The target was poly(A) polymerase from Oscillospiraceae, possibly a single domain of it.

Target sequence: MKLYHFTVGELAALMERVKGNVALIMEDGVAFAINSKLSQLYALRMLMNQSPDGYLSPELRVEDPKDRELILSYLMQRCSRVSGWAS

Starting binder sequence: DEAIDELLELLSDMYKQFMAKAKSERDKRALRRPYIRVVRVIKENPDAVLEYIREDEKGDVKPSDKPLKLFESALSAFVKVILKILINLENN

Modelled complex:
């Protein structure tokens, strides 16, 4: 699933809520698992270095259907906010 | 070895970045304490931490030894503070 124009903080919030296996898909198609605190720390540094302006568009592989529903629900709420006239 | 040095560099880099981002002395102390602890655990238990890194890359980390559990606990505390600071800066 592809995310668009996310802050690193939004990704951090999602990582705290998901419970199943999640991987970050790199540009070359290689999956980088972010299930452990160590892997999350590496991923955060990498994403912060790739996005010095604070916005990213990562692709995630989310294996648990419940986690996908959580993220999709957040995306639907976020799309309402991103339209530019509601906080 | 090289993996330990890379881990210490990662921790130092993230520590420095988030000390600069922290808005209060409370948040700075909350970050400093777990950083010092995780660095000490690495220095006192380098072989156990190397094992943790290798098993984590495979996705197989299940710490059973006291040094592995100590490292995971210290690392988790540090990462949780990092995430809390980041979420507070971005969401509010």
């Amino acid at each position: 699933m592809k995310l668009y124009h996310f802050t690193v903080g939004e990704l951090a919030a999602l990582m705290e809520r998901v419970k199943g296996n999640v991987a970050l898909i790199m540009e070359d198609g290689v999956a980088f698992a972010i299930n452990s605190k160590l892997s999350q720390l590496y991923a955060l540094r990498m994403l912060m270095n790739q996005s010095p302006d604070g916005y990213l568009s990562p692709e995630l592989r989310v294996e648990d259907p419940k986690d996908r529903e959580l993220i999709l629900s957040y995306l639907m709420q976020r799309c309402s906010r991103v339209s530019g006239w509601a906080s | 070895d090289e993996a330990i040095d890379e881990l210490l560099e990662l921790l130092s880099d993230m520590y420095k970045q988030f000390m600069a981002k922290a808005k209060s002395e409370r948040d700075k102390r909350a970050l400093r304490r777990p950083y010092i602890r995780v660095v000490r655990v690495i220095k006192e238990n380098p072989d156990a931490v190397l094992e943790y890194i290798r098993e984590d890359e495979k996705g197989d980390v299940k710490p059973s030894d006291k040094p592995l559990k100590l490292f995971e606990s210290a690392l988790s505390a540090f990462v949780k503070v990092i995430l809390k600071i980041l979420i507070n800066l971005e969401n509010n």

All structures were computed, and every binding outcome is a prediction drawn from a modeled interface rather than a measurement.

## Design 1: Leu83Asp

Leu83Asp, in the binder's fourth helix, was likely detrimental to binding relative to the baseline, the starting binder. Leucine had rested against target Ala12, Glu16 and Leu44, whereas aspartate only grazed target Gly9. Binder Val79 also lost target Leu41, although binder Lys21 gained Met48. A short, negative side chain probably suited neither the nonpolar surface nor the nearby Glu16. The mutation was discarded.

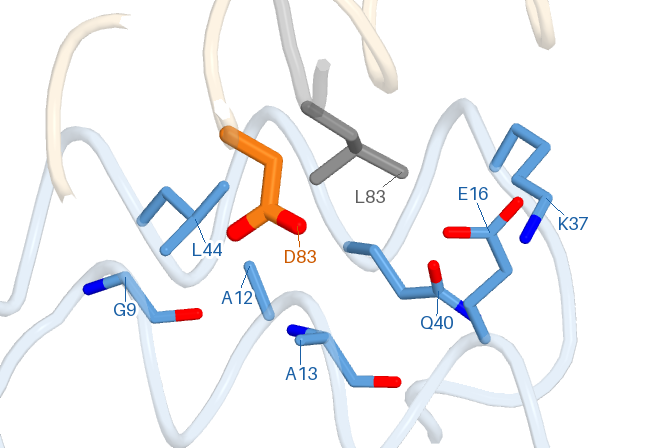
Leu83Asp near target Gly9, Ala12, Glu16 and Leu44, with the old side chain in gray, the new one in orange and target residues in blue. In every panel, a dashed line is a polar contact in that particular model; the text counts only contacts that most of the models share.

## Design 2: Leu83Lys

Binding was modeled for Leu83Lys, and the result was a gain over the baseline. Lysine kept leucine's contacts with target Ala12, Glu16 and Leu44, and added a salt bridge to Glu16 and a hydrogen bond to Gln40. Its hydrocarbon stem could stand in for leucine while its charged tip reached polar partners, apparently outweighing the like charge of target Lys37 nearby. This design became the baseline.

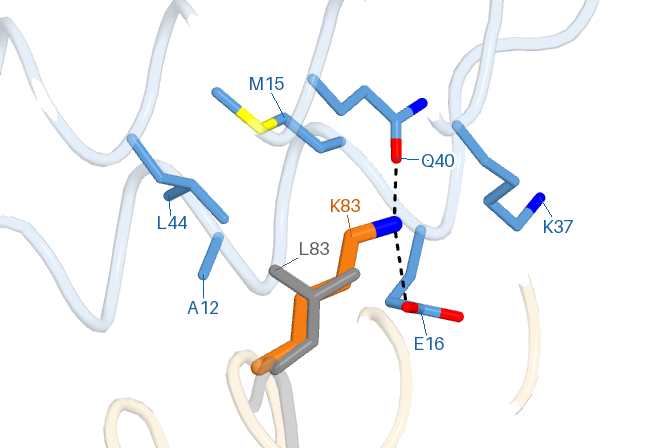
Leu83Lys with target Ala12, Glu16, Lys37, Gln40 and Leu44.

## Design 3: Leu10Ile

In silico, the affinity of the Leu10Ile variant was on par with the baseline. Both isomers, in the binder's first helix, lay against target Leu41, Tyr42 and Arg45, suggesting that either nonpolar shape fitted. Binder Leu11 and Ile53 picked up target Leu41 and Leu38, respectively, while binder Leu86 lost Leu44. Leucine was retained.

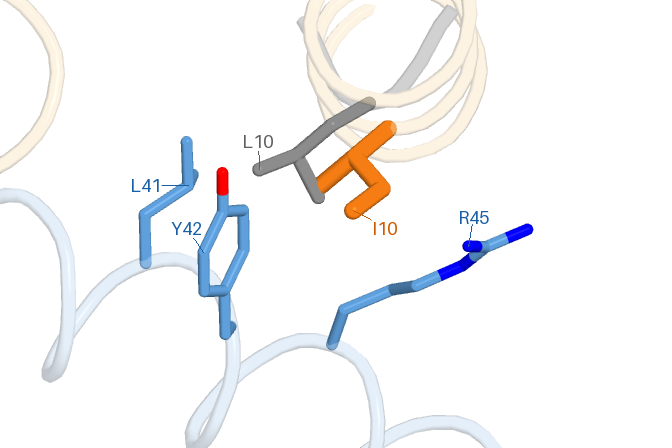
Leu10Ile with target Leu41, Tyr42 and Arg45.

## Design 4: Glu90Asp

In the modeled complex, the Glu90Asp variant bound as favorably as the baseline. Near the end of the binder's fourth helix, aspartate preserved glutamate's hydrogen bond to target Thr7 and its contact with Thr7 and Gly9. The shorter acid also sat close to the like-charged target Glu10, at no evident net cost. It was not adopted.

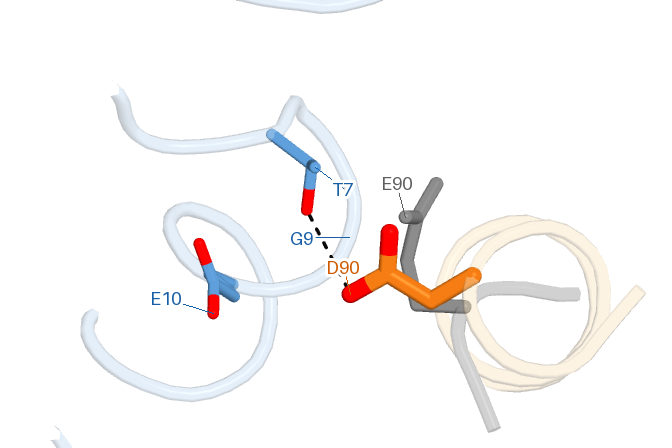
Glu90Asp with target Thr7, Gly9 and Glu10.

## Design 5: Glu90Lys

In the Glu90Lys variant, predicted recognition of the target was intact. Lysine still touched target Thr7 but gave up the hydrogen bond to it and the contact with Gly9. Tolerance of both shortening and charge reversal suggested that this position contributed little. The baseline kept glutamate.

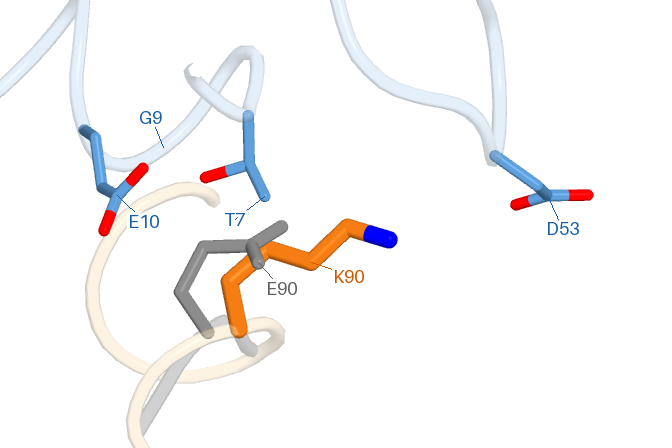
Glu90Lys with target Thr7, Gly9, Glu10 and Asp53.

## Design 6: Lys83Val, Ile87Tyr and Glu90Ile

Lys83Val, Ile87Tyr and Glu90Ile together were a probable impairment to binding. Val83 reached only target Ala12 and Ala13, forfeiting lysine's salt bridge, hydrogen bond and contact with Leu44. Tyr87 made no lasting contact where isoleucine had covered those alanines, and Ile90 touched target Thr7 without a hydrogen bond. Binder Leu86 also shifted from target Ala12 and Leu44 to Gly9. The fourth helix thus appeared to fit less well, though no single mutation could be blamed. The set was discarded.

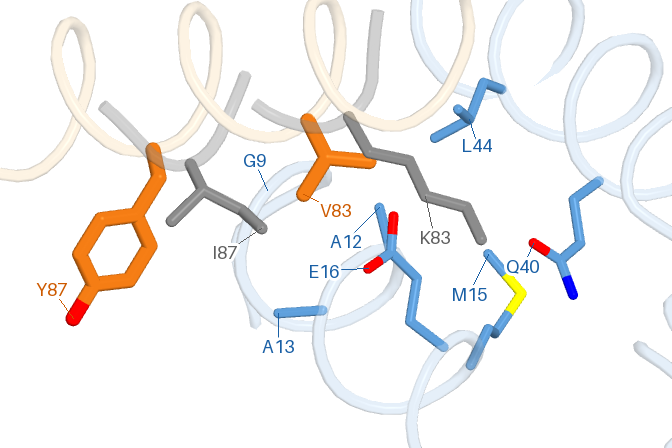
Lys83Val and Ile87Tyr with target Ala12, Ala13, Glu16, Gln40 and Leu44.

## Design 7: Leu10Gly, Phe78Trp and Leu86Asn

Leu10Gly, Phe78Trp and Leu86Asn were likely highly detrimental to binding relative to the baseline. Binder Leu10 had contacted target Leu41, Tyr42 and Arg45, Phe78 had met Leu41, and Leu86 had covered Val8, Ala12 and Leu44. The variant could not be placed reliably on the target, so its contacts were unknown. Removing a side chain, enlarging a ring and introducing a polar amide could each have disturbed this nonpolar packing. None was carried forward.

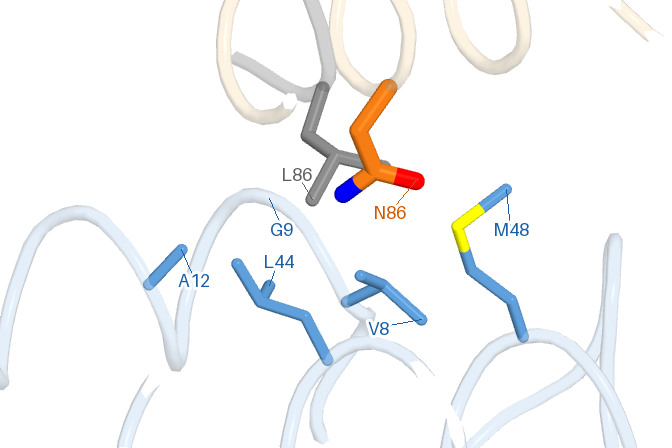
Leu86Asn with target Val8, Ala12 and Leu44.

## Design 8: Glu6Gln

For Glu6Gln, the computed binding result was parity with the baseline. Both residues, early in the binder's first helix, only brushed target Tyr42, so the charge there seemed unimportant. A new hydrogen bond from binder Glu90 to the backbone of target Glu10 brought no net benefit. The baseline stood.

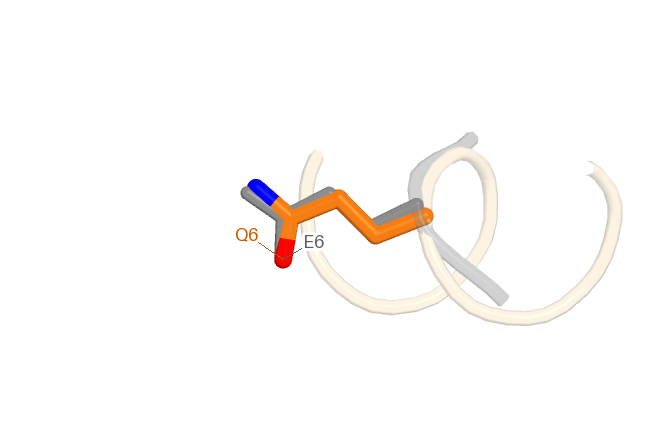
Glu6Gln, with no target residue close enough to be drawn.

## Design 9: Lys21Leu

In silico, the affinity of the Lys21Leu variant matched the baseline. Leucine, like lysine, only skimmed target Met48 from the binder's first helix, probably too lightly for its nonpolar character to help. Binder Leu86 lost target Leu44 and binder Glu90 lost Gly9, without apparent penalty. Lysine was retained.

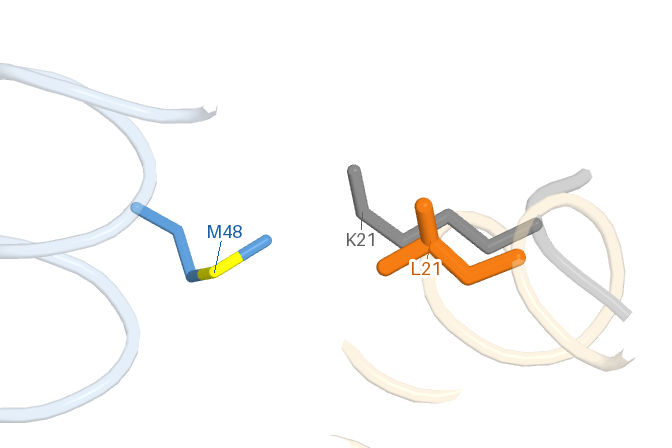
Lys21Leu with target Met48.

## Design 10: Asp60Glu

In the modeled complex, the Asp60Glu variant bound as well as the baseline. Neither acid held a contact with the target from this binder loop, so the extra length apparently offered nothing. Binder Glu90 again lost target Gly9. The mutation was not kept.

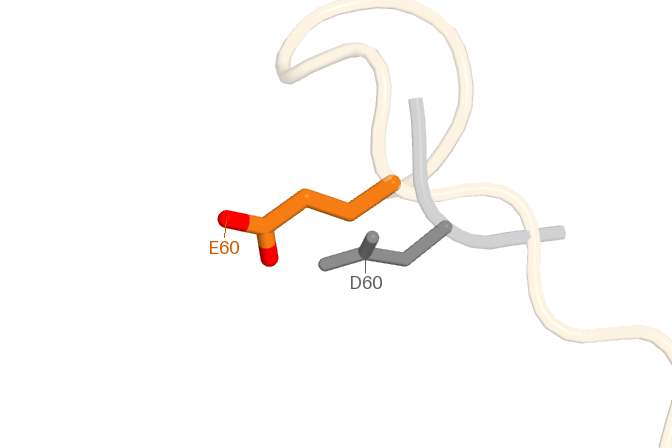
Asp60Glu, with no target residue near enough to appear.

## Design 11: Glu6Asn

With Glu6Asn, predicted recognition of the target was unchanged. Asparagine made the same marginal contact with target Tyr42 as glutamate and glutamine had, consistent with a peripheral binder position indifferent to these differences in length and charge. Glutamate stayed.

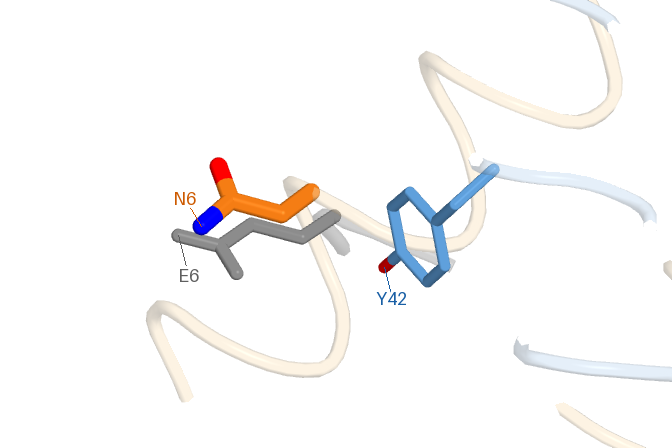
Glu6Asn with target Tyr42.

## Design 12: Leu75Met

Leu75Met was probably neutral for binding. Leucine, in the binder's fourth helix, had sat against target Lys37 and Leu38, whereas the more flexible methionine only lightly touched these and Leu41. Binder Lys83 gained a contact with target Met15, which may have offset the looser fit. The baseline was unchanged.

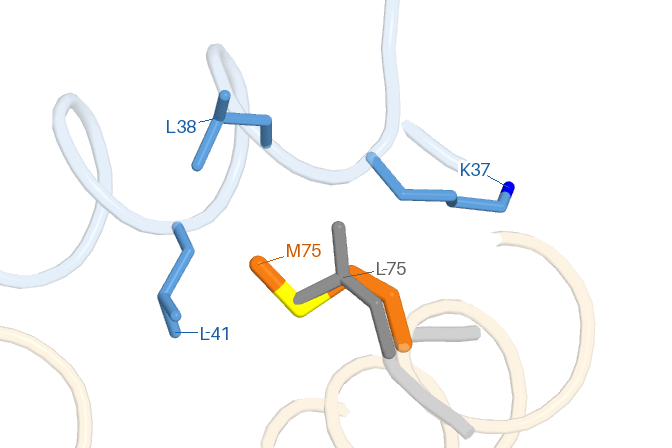
Leu75Met with target Lys37, Leu38 and Leu41.

## Design 13: Gln17Arg, Lys80Asn and Glu90Ser

Gln17Arg, Lys80Asn and Glu90Ser were likely beneficial for binding relative to the baseline. In the binder's first helix, Gln17 had leaned on target Met48, while the longer arginine formed a hydrogen bond to target Asn49. In the fourth helix, Lys80 had lacked a stable partner, whereas asparagine hydrogen-bonded to target Lys37, a pairing better suited to a neutral amide than to another positive charge. Ser90 kept the hydrogen bond to target Thr7 and the contact with Gly9, but packed less against Thr7.

Binder Glu9 also gained a salt bridge to target Arg45. The added polar pairings plausibly explained the gain, but no mutation was tested alone. All three entered the baseline.

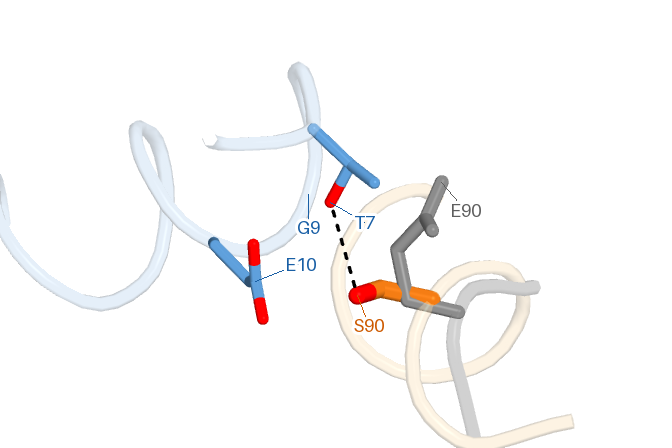
Glu90Ser with target Thr7, Gly9 and Glu10.

## Design 14: Ile36Glu

Binding was modeled for Ile36Glu, and the result was parity with the new baseline. Neither isoleucine nor glutamate engaged the target consistently from this site in the binder's second helix, which probably explained why so large a chemical change had no evident effect. It was not adopted.

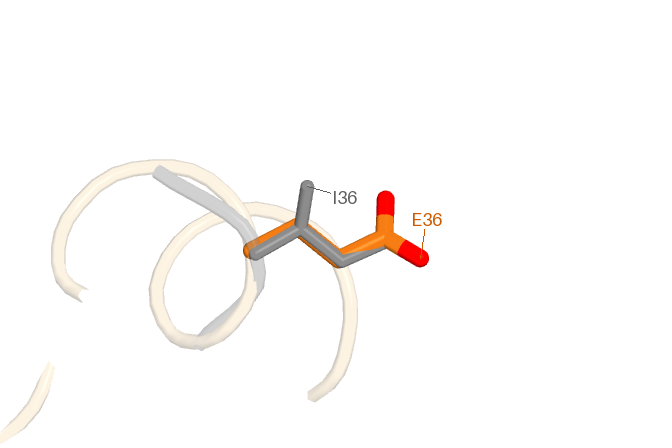
Ile36Glu, with no target residue within drawing range.

## Design 15: Asp1Ser

In silico, the affinity of the Asp1Ser variant improved over the baseline. The mutation removed a negative side chain from the binder's N-terminus, but neither aspartate nor serine made a lasting contact with the target. The contacts therefore did not explain the gain. This design became the baseline.

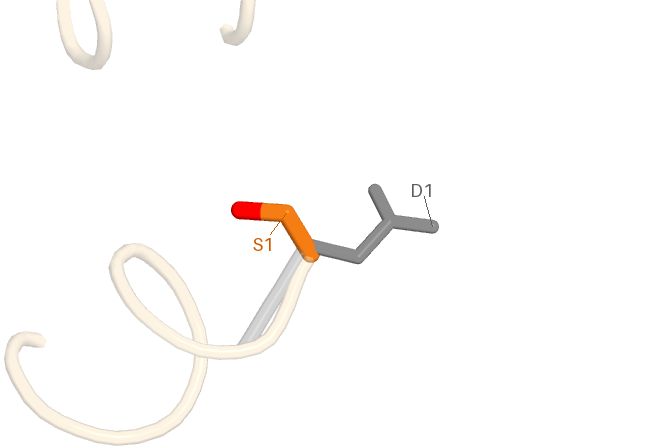
Asp1Ser, with no target residue close enough to be shown.

## Design 16: Glu9Asn, Met14Glu and Leu86Thr

In the modeled complex, the variant carrying Glu9Asn, Met14Glu and Leu86Thr bound far less favorably than the baseline. Asn9 lost glutamate's salt bridge to target Arg45. Met14, in the binder's first helix, had spanned target Leu41, Leu44, Arg45 and Met48, but glutamate touched only Arg45. Thr86 kept target Val8 and Ala12 but fell short of Leu44. Binder Phe78 and Lys83 also lost target Leu41 and Ala12, respectively, while binder Ser76 gained Lys37.

Placing polar groups against a nonpolar patch while removing a charge pair probably caused the decline, although the individual effects could not be separated. The set was discarded.

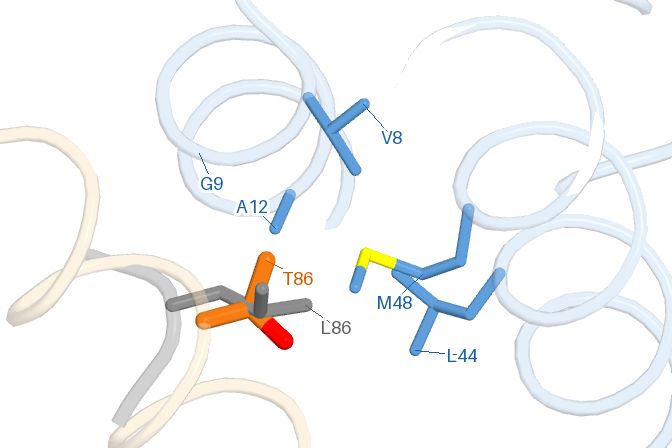
Leu86Thr with target Val8, Ala12 and Leu44.

## Design 17: Glu72Ser

In the Glu72Ser variant, predicted recognition of the target was preserved. Neither side chain had a persistent target partner at this position in the binder's fourth helix. Nearby binder Ser76 gained a contact with target Lys37, with no discernible benefit. Glutamate was retained.

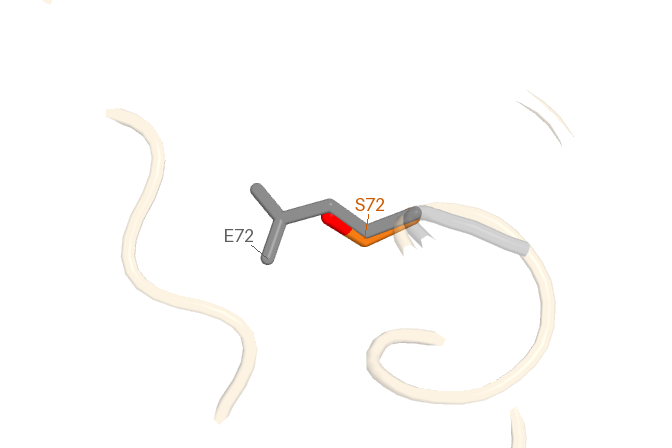
Glu72Ser, with no target residue near enough to be drawn.

## Design 18: Ile36Glu

Ile36Glu, now tested on the baseline containing Ser1, was again probably neutral for binding. As before, neither the nonpolar nor the acidic side chain held a contact with the target. Isoleucine stayed.

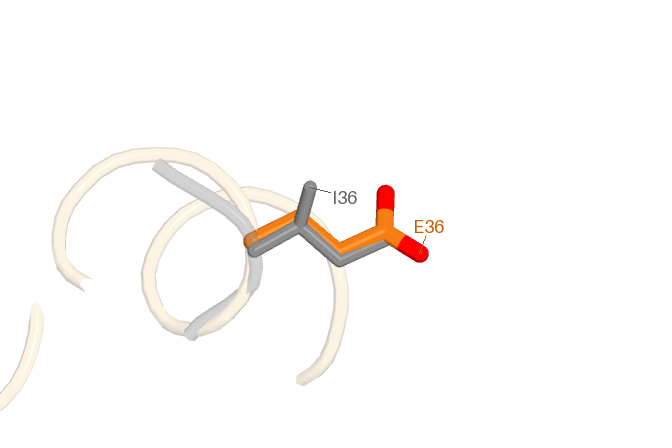
Ile36Glu, again with no target residue in drawing range.

## Design 19: Lys83Phe

Lys83Phe was likely detrimental to binding relative to the baseline. Phenylalanine lay against target Ala12, Glu16, Gln40 and Leu44, but could form neither lysine's salt bridge to Glu16 nor its hydrogen bond to Gln40. Binder Met14 and Arg17 also lost target Met48, and binder Ile87 lost Ala12. Together with the leucine, aspartate and valine variants, this suggested that the site favored a long nonpolar stem ending in a positive charge. Lysine was retained.

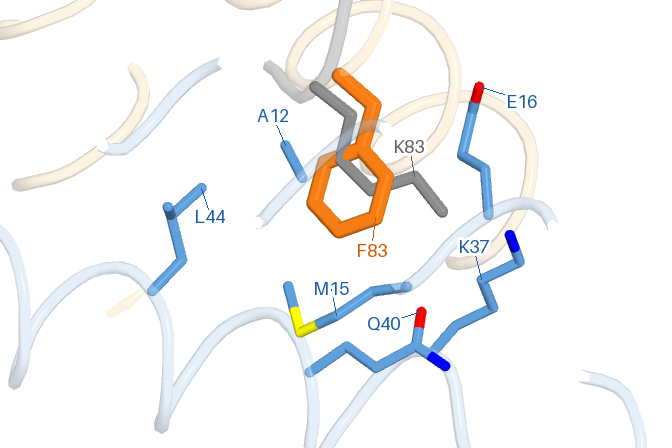
Lys83Phe with target Ala12, Glu16, Gln40 and Leu44.

## Final design and target preferences

Design 15 was the best overall, carrying Asp1Ser, Gln17Arg, Lys80Asn, Leu83Lys and Glu90Ser. It was predicted to bind far better than the starting binder, and its interface was modeled with confidence.

Final binder sequence: SEAIDELLELLSDMYKRFMAKAKSERDKRALRRPYIRVVRVIKENPDAVLEYIREDEKGDVKPSDKPLKLFESALSAFVNVIKKILINLSNN

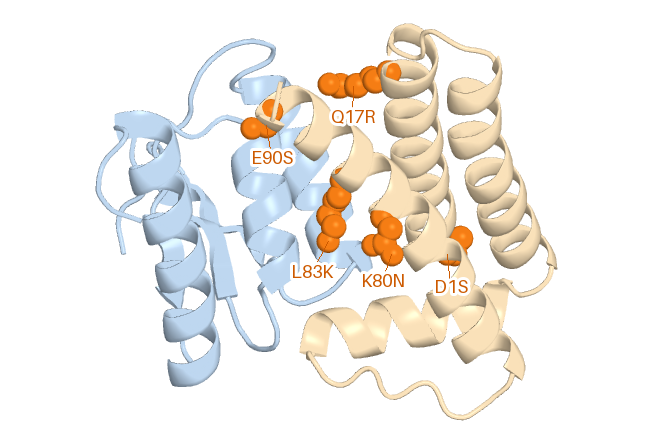
The whole final complex, with the target in pale blue, the binder in pale orange and side chains that differ from the start as orange spheres.

The predictions favored nonpolar coverage of the target's helical face. Binder Leu10, Leu11, Met14, Phe78 and Val79 surrounded target Leu41, with Met14 extending to Leu44 and, alongside Phe18, to Met48. Binder Tyr52 and Leu75 covered target Leu38, while binder Leu86 and Ile87 together covered Val8, Ala12 and Ala13. Conservative replacements, isoleucine at binder position 10 and methionine at 75, were tolerated.

Around this core, the models favored complementary polar groups. The clearest case was lysine at binder position 83, which combined packing on target Ala12 and Leu44 with bonds to Glu16 and Gln40. Binder Glu9 and Asp13 paired with target Arg45, and hydrogen bonds linked binder Arg17, Asp56, Asn80 and Ser90 to target Asn49, Ser36, Lys37 and Thr7, respectively, although their separate contributions were not established. Binder positions 6, 21, 36, 60, 72 and 90 accepted the single substitutions tried, and serine at position 1 was favored for reasons the contacts did not reveal.

The predictions argued against an acidic or purely nonpolar replacement for binder Lys83. On the less direct evidence of combined mutations, they also argued against small or polar side chains at binder positions 10, 14 and 86, and against bulkier aromatic ones at 78 and 87.